A phenylalanine on a target helix, one helical turn along from a second phenylalanine, gives this binding site its character: two aromatic rings in a largely greasy surface, with lysines nearby. The target is a DUF4252 domain-containing protein from Bacteroidia, and the binder is a nanobody. Every structure here was modelled, and the effect of each change on binding was estimated by computer from how favorable the model found the interface; nothing was measured.

Target sequence: MKKTLSILSLIFLFTTVVEAQTIDKFFKKYSNDDNFEYISVGKGMMKFASIFTDYSVLTDGTLETVSSLKVLKLKKESATETLSDKFTKEIEKLIEKGDFETSLEKRDKNSRTYIYKRVDKRANADVIVYSKDITGVSVVWLKGKTSQEEAERFQEEKATKGKEE

Starting nanobody, the first template: QVQLQESGGGLVQAGGSLRLSCTASGRTISSYPMGWFRQAPGKDREFVAAIKPNGSPPDNAGSVKGRFTISRDNAKNTVYLQMNSLKPEDTAVYYCAAARPSSNDKFLMKFYWGQGTQVTVSS

Co-folded model of the target and the binder:
């Protein structure tokens, strides 16, 4: 009985770690798909871009610094209802499973924008911006640092939400 | 369309100085953020320094802080990188860059690159 409980605990821990990695795999999957435009901007270029673009504003006040930016955009000429719905559902599943919180939701007649954030104890943050409008569907992933105050707030909110479930 | 041309590279002894220039053509760069990057053989291109349009303070990478100074002369459509106290580790191809916002995506910048100038620092 003691050995069986230890094995089950180890299996559960490994499953949890694997799910925390899904956003990288999502971007990797679609980065090689010709139906999508893929743009990746690394740390050095983000340092240059951040001098002239306020990514804190673009991330609903979340990021103080940005270390990488990745964009996936479903090409309009490749957009079927089936592919668009599949792409959207995979993002929704990533958000649901990934301990993301909705930071901003904006809905207009012909467009929708959602900003989701996830912050760890060391103030590392992932921000996902999902956009759908007449030109298509896109997802932007920004990685960077937030404030220590926001990291503490996020961890408290996550713990409270876990108890209510 | 802006075109950028670097000059002033060459061979220099460790501890020496060089001044790189980047002259733009096709468009006036006075409203463009400008920067310098470098790439050593087998390494990724890395940020060195940047300067905002019209009198903003320069930003430098930590590895070159206090040794390199970026400046601009908008009348000459030119950006400079003054490199002092050069080390063998500064050996690289140096690239000038200009940036502006992308018209289609508020998260992205459009970048323009020069062809690069070689800097070699001998010990």
């Amino acid at each position: 009985m003691k050995k069986t409980l230890s094995i089950l605990s180890l299996i559960f821990l490994f499953t949890t770690v694997v799910e925390a990695q899904t956003i990288d795999k999502f971007f990797k999957k679609y980065s090689n798909d010709d139906n999508f435009e893929y743009i990746s901007v690394g740390k050095g270029m983000m340092k240059f871009a951040s001098i002239f673009t306020d990514y804190s504003v673009l991330t609903d006040g979340t990021l103080e610094t940005v270390s990488s930016l990745k964009v996936l955009k479903l090409k309009k000429e490749s957009a079927t209802e089936t592919l668009s719905d599949k792409f959207t559902k995979e993002i929704e599943k990533l958000i649901e499973k990934g301990d993301f919180e909705t930071s901003l939701e904006k809905r207009d007649k012909n467009s929708r924008t959602y900003i989701y954030k996830r912050v760890d104890k060391r103030a590392n943050a992932d921000v996902i911006v999902y956009s759908k409008d007449i030109t298509g569907v896109s997802v932007v992933w920004l990685k960077g640092k937030t404030s220590q105050e926001e990291a503490e707030r996020f961890q408290e909110e996550k713990a409270t939400k876990g108890k209510e479930e | 369309q802006v075109q950028l041309q670097e000059s002033g590279g060459g061979l220099v002894q460790a501890g020496g100085s060089l001044r790189l220039s980047c002259t733009a053509s096709g468009r006036t760069i006075s409203s463009y953020p400008m920067g310098w990057f470098r790439q050593a053989p087998g390494k990724d291109r890395e940020f060195v320094a940047a300067i905002k349009p019209n009198g903003s303070p320069p930003d430098n990478a930590g590895s070159v802080k206090g040794r390199f100074t970026i400046s601009r002369d908008n009348a000459k459509n030119t950006v400079y990188l003054q490199m002092n106290s050069l080390k063998p580790e500064d050996t690289a191809v140096y690239y000038c860059a200009a940036a502006r916002p992308s018209s289609n995506d508020k998260f992205l910048m459009k970048f323009y690159w020069g062809q690069g100038t070689q800097v070699t620092v001998s010990s």

Residues are numbered sequentially along each chain. The two phenylalanines are F48 and F52 of the target. In the starting model, binder residues P33 (CDR1) and K52 (CDR2) packed against F52, while A97, A99 and F111 (CDR3) met F48. Further along CDR3, F107 reached a patch formed by the target's Y55, L58, V129, V140 and L142. Each mutant below was compared with the template of the moment, which was replaced only when a mutant improved on it.

### T28S

The substitution T28S, in CDR1, had a neutral predicted effect, and the template was kept. T28 made no steady contact with the target, and neither did S28. Both side chains are small and carry a hydroxyl, so a swap away from the interface would be expected to matter little.

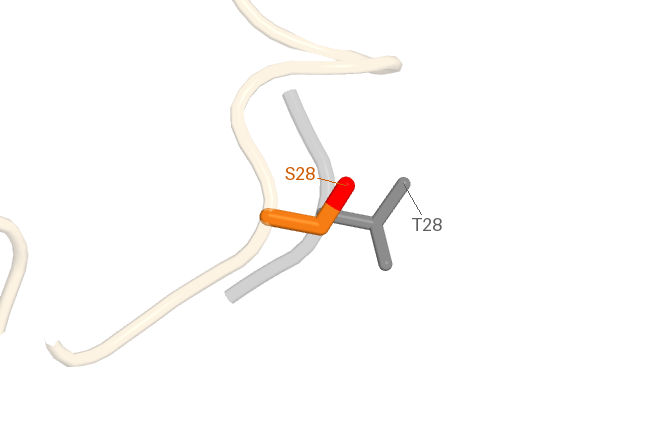
Close-up of T28S, with the old side chain in gray and the new one in orange; no target residue was close enough to be drawn. In every panel, a dashed line is a polar contact in that particular model; the description keeps to bonds found in a majority of the models.

### P33I

P33I, also in CDR1, had a negative predicted effect, so the template stayed as it was. P33 packed on the target's F52; I33 touched F48 and I51 as well. The larger greasy side chain therefore gained contacts without gaining predicted affinity, and the contacts alone do not explain why.

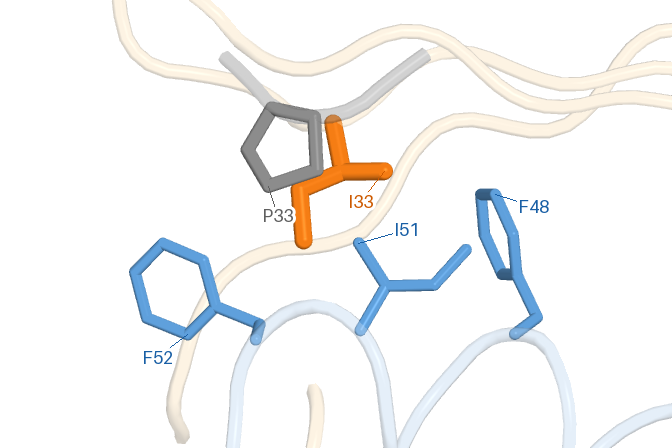
Close-up of P33I, with target residues F48, I51 and F52.

### P101I/K106P

This mutant joined two CDR3 substitutions, P101I and K106P. Their combined predicted effect was positive, and the pair became the new template. P101 had made no steady contact, whereas I101 packed on the target's F52. At position 106, both the old lysine and the new proline packed on L58. The added greasy contact at 101 may have helped, but the two changes were not separated, so neither can take the credit. The gain came even though F107 lost a backbone hydrogen bond to Y55.

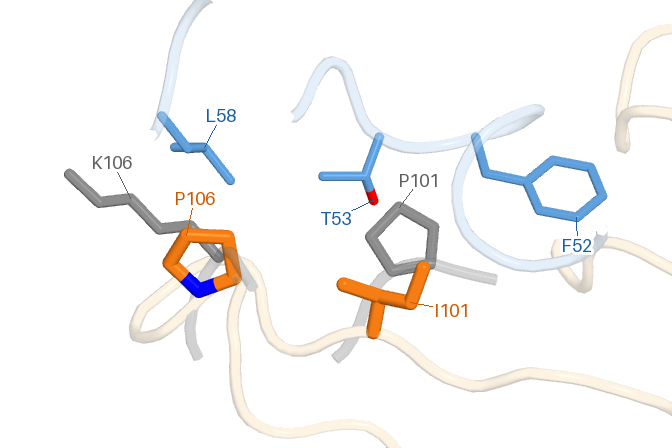
Close-up of P101I and K106P, with target residues F52, T53 and L58.

### G35I

With G35I, at the end of CDR1, the predicted effect was strongly negative, and the template was retained. G35 had only grazed the target's F48. For I35 the model offered no reliable placement, so its contacts cannot be read. One likely reason is size: glycine has no side chain, and isoleucine brings a bulky one into a spot that may have no room for it.

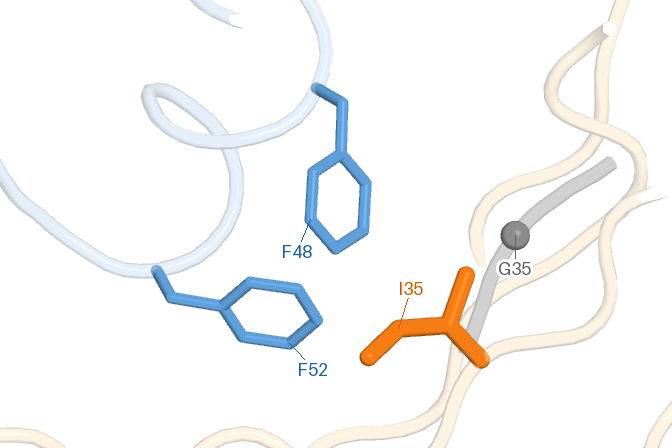
Close-up of G35I, with target residues F48 and F52.

### P33D

Position 33 was changed again, this time to aspartate. P33D had a positive predicted effect and was carried forward as the template. D33 still packed on the target's F52, as proline had, but the nanobody settled into a shifted pose. There, framework residue R45 packed on F48, F37 moved from M45 to F52, and the backbone of N104 hydrogen-bonded to K73. F47 lost its contacts with K47 and F48. The benefit may have come from the new pose as much as from the aspartate's own contact, which was hardly changed.

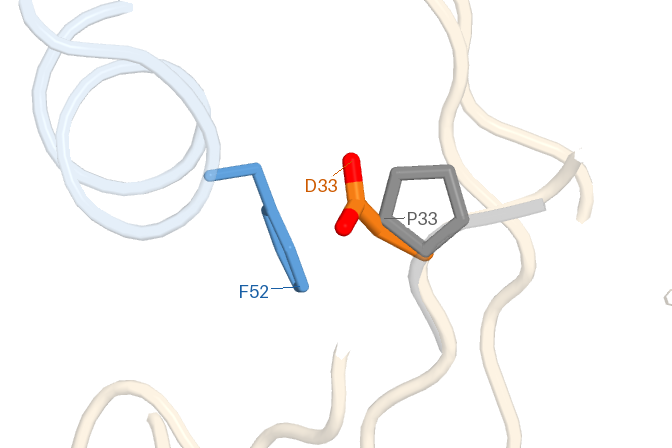
Close-up of P33D, with the old binder laid onto the new pose and target residue F52 shown.

### K52F

K52F, in CDR2, had a strongly negative predicted effect and was not adopted. K52 had only brushed the target's F52, while F52 of the binder packed firmly on that same-numbered target residue. The pose shifted too: A97 and A99 picked up F48, but F37 and A99 lost the target's F52, and R45 lost F48. Stacking one aromatic residue against another looked attractive locally, yet it may have cost the arrangement around it.

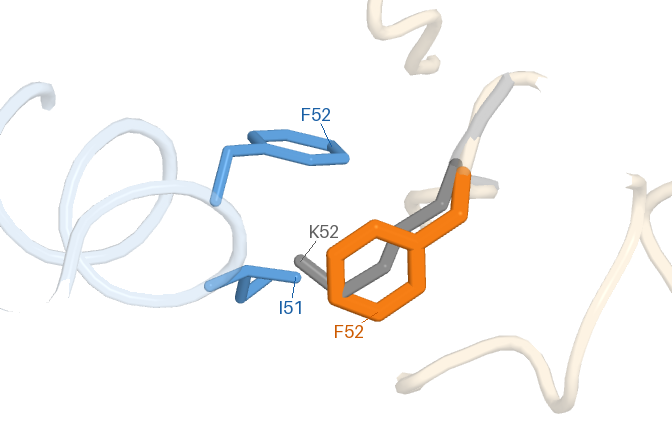
Close-up of K52F, with the old binder laid onto the new pose and target residues I51 and F52 shown.

### D33L

D33L replaced the aspartate with leucine. The predicted effect was strongly negative, leaving the template unchanged. L33 packed on the target's F48, I51 and F52, where D33 had met only F52. The pose shifted, however, and R45 lost F48 while F37 and A50 lost F52. As with isoleucine at this position, more greasy contact did not bring a better prediction.

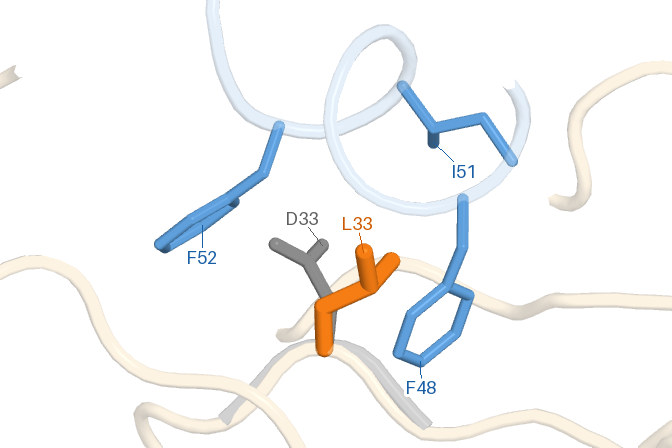
Close-up of D33L, with the old binder laid onto the new pose and target residues F48, I51 and F52 shown.

### N104Q

The predicted effect of N104Q, in CDR3, was neutral, and the template did not change. N104 had offered a backbone hydrogen bond to the target's K73; Q104 merely grazed that lysine. Since the bond could vanish without a predicted penalty, it probably contributed little.

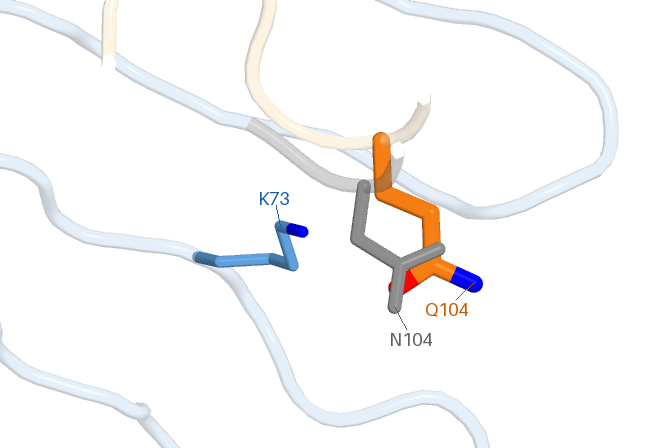
Close-up of N104Q, with target residue K73.

### M109F

For M109F, in CDR3, the predicted effect was strongly negative, and the template remained. M109 packed on the target's A49, F52 and T53. F109 could not be placed with confidence. A rigid aromatic ring may fit less easily than flexible methionine in this contact area.

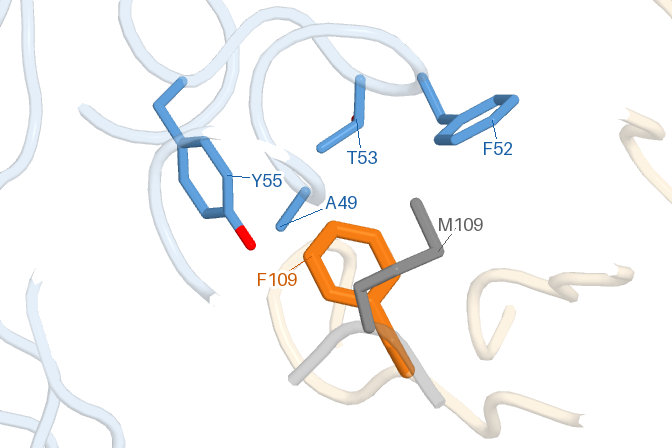
Close-up of M109F, with the mutant laid onto the earlier design's pose and target residues A49, F52, T53 and Y55 shown.

### D33S/P58Q

D33S in CDR1 was combined with P58Q in CDR2. Together they had a strongly negative predicted effect, and the template was kept. D33 had packed on the target's F52, while P58 had made no steady contact. Neither new side chain was placed reliably, so the model gives no contacts to explain the loss. Serine lacks aspartate's charge, which may have mattered, but the pairing leaves each substitution's share unknown.

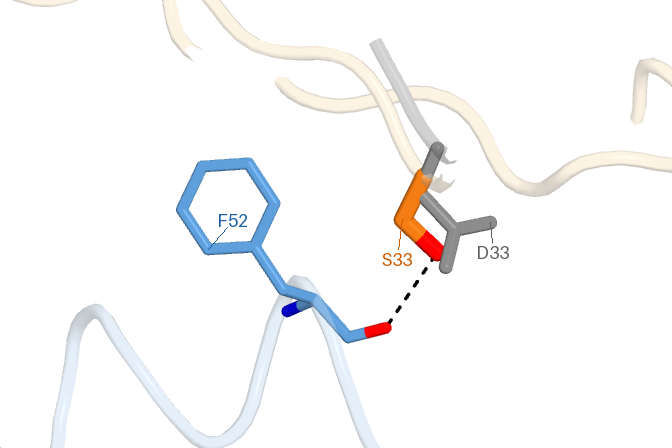
Close-up of D33S, with target residue F52.

### D33G/F111L

Here D33G was joined by F111L, in CDR3. The predicted effect was strongly negative, and neither substitution was retained. G33 only skimmed the target's F48 and F52. L111 kept M45 and F48 but lost the A49 and F52 contacts that F111 had made. Both positions gave up contact, and the pose shifted, with R45 losing F48. Smaller side chains plausibly covered less of the surface, though the damage cannot be divided between them.

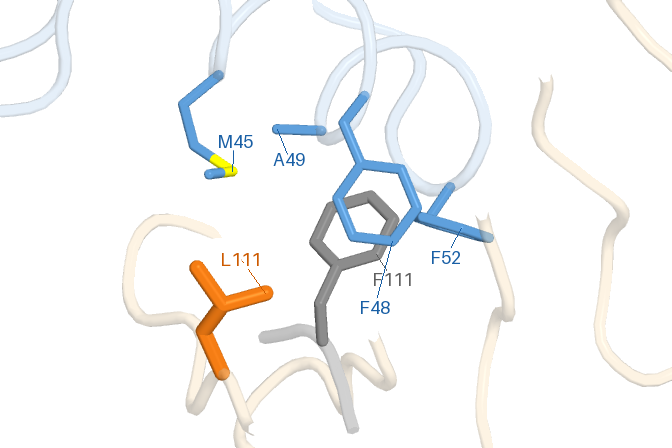
Close-up of F111L, with target residues M45, F48, A49 and F52.

### F107L/L108Q

Two neighbors in CDR3 changed together, F107L and L108Q. The predicted effect was strongly negative, so the template stood. F107 had packed on the target's L58, V129, V140 and L142, with a backbone hydrogen bond to Y55. L107 left that patch for E37, Y38, I39, V71 and K73. L108 had packed on I39, whereas Q108 held no steady contact. Losing a large aromatic side chain from one greasy patch and placing a polar one near another could both have hurt; the mutant does not say which did more.

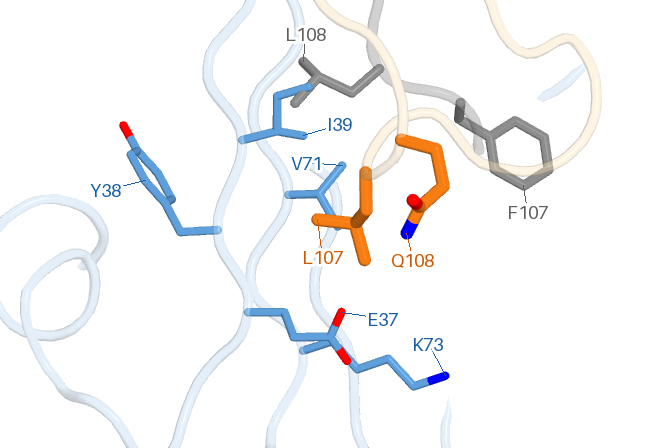
Close-up of F107L and L108Q, with the old binder laid onto the new pose and target residues E37, Y38, I39, V71 and K73 shown.

### D105K

D105K, in CDR3, reversed a charge. Its predicted effect was strongly negative, and the template was unchanged. D105 had formed a salt bridge with the target's K73. K105 had no dependable placement, but a lysine there would be expected to repel K73 rather than attract it.

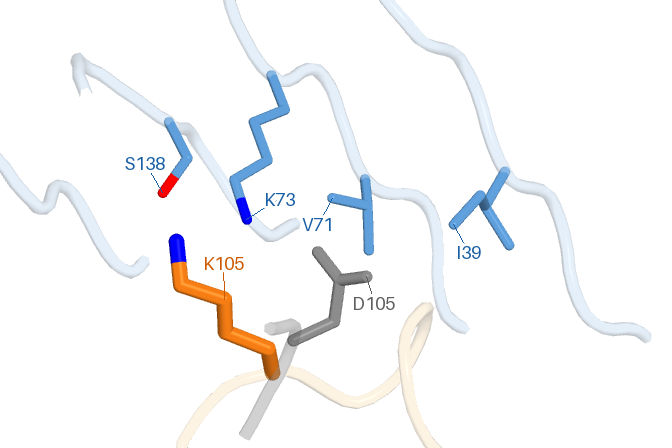
Close-up of D105K, with the mutant laid onto the earlier design's pose and target residues I39, V71, K73 and S138 shown.

### A99L

A99L, in CDR3, had a positive predicted effect and became the new template. A99 had packed on the target's F52 alone; L99 packed on M45, F48, A49 and F52. The longer greasy side chain probably helped by covering more of this greasy surface. The pose also shifted: D44 formed a salt bridge with K43, the backbone of R45 hydrogen-bonded to K47, and A97 packed on F48, while F37 and A50 lost F52.

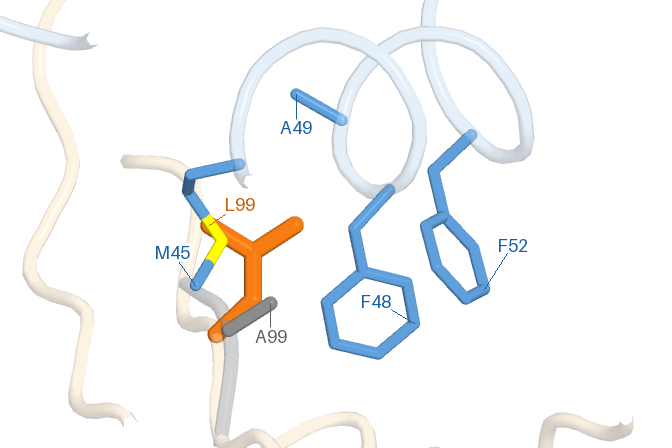
Close-up of A99L, with the old binder laid onto the new pose and target residues M45, F48, A49 and F52 shown.

### K52R/P58A

Two CDR2 substitutions, K52R and P58A, had a neutral predicted effect together, and the template was not replaced. K52 had barely reached the target's F52 and P58 had made no steady contact; R52 and A58 both packed on F52. The extra contacts brought no predicted gain, and the model does not show why.

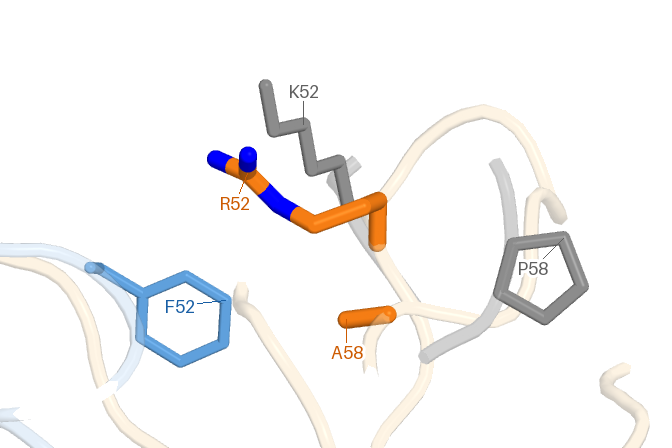
Close-up of K52R and P58A, with target residue F52.

### F107I/F111M

F107I and F111M altered two CDR3 aromatics at once. The predicted effect was strongly negative, and the template was retained. F107 had packed on the target's Y55, L58, V129, V140 and L142, but I107 reached only V71. M111 kept the contacts of F111 with V41 and M45. The contacts therefore point towards position 107, where the smaller side chain left the patch, although the pairing prevents a firm verdict.

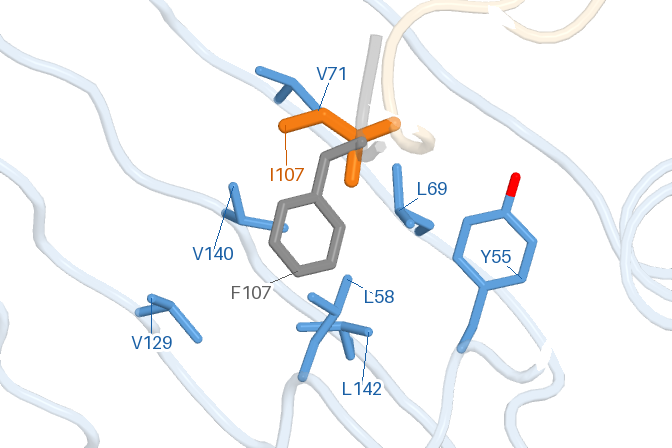
Close-up of F107I, with target residues Y55, L58, L69, V71, V129, V140 and L142.

### I101L

I101L, in CDR3, had a negative predicted effect, and the template stayed in place. I101 had lightly touched the target's A49, F52 and T53, while L101 packed on F52. The two side chains are equally greasy and similar in size, so shape may have mattered, but the contacts do not settle it.

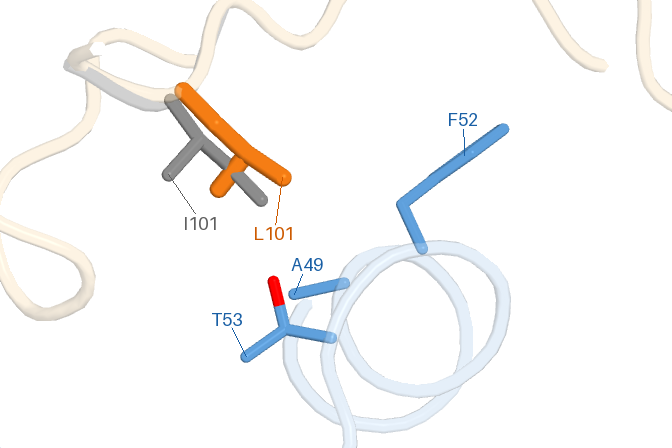
Close-up of I101L, with target residues A49, F52 and T53.

### The final design

The last template, the A99L mutant, was the best design overall. It differed from the starting nanobody by P33D, A99L, P101I and K106P, and its predicted improvement over that start was large.

Final sequence: QVQLQESGGGLVQAGGSLRLSCTASGRTISSYDMGWFRQAPGKDREFVAAIKPNGSPPDNAGSVKGRFTISRDNAKNTVYLQMNSLKPEDTAVYYCAALRISSNDPFLMKFYWGQGTQVTVSS

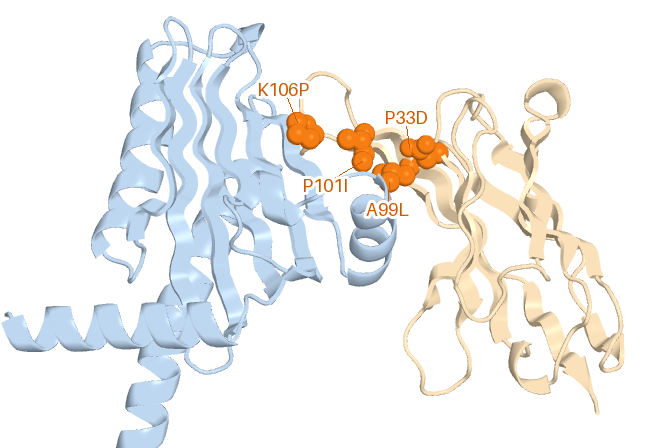
The whole final complex, with the target in pale blue, the binder in pale orange, and the side chains that differ from the start as orange spheres.

### What this target wants from a binder

The predictions favored a greasy CDR3 surface with a few well-placed charges. Position 99 favored leucine over alanine, spread across the target's M45, F48, A49 and F52. Position 107 appeared to need a large aromatic side chain in the patch of Y55, L58, V129, V140 and L142; leucine and isoleucine both left it, though each was tested beside another change. Phenylalanine at 111 and leucine at 108 are sensible to keep for the same reason, with the same doubt. Methionine was favored over phenylalanine at 109, and isoleucine over leucine at 101.

Position 33 favored aspartate. Proline was worse, isoleucine worse than proline, and leucine far worse than aspartate, despite broader contacts; serine and glycine also failed, but only in pairs. At 105, a negative charge facing K73 was favored over a positive one.

The predictions also advised against bulk at G35 and an aromatic at K52. Positions 28 and 104 tolerated the conservative swaps tried. Above all, a new contact with F52 was no guarantee of a better prediction: what mattered was whether the rest of the interface stayed well placed.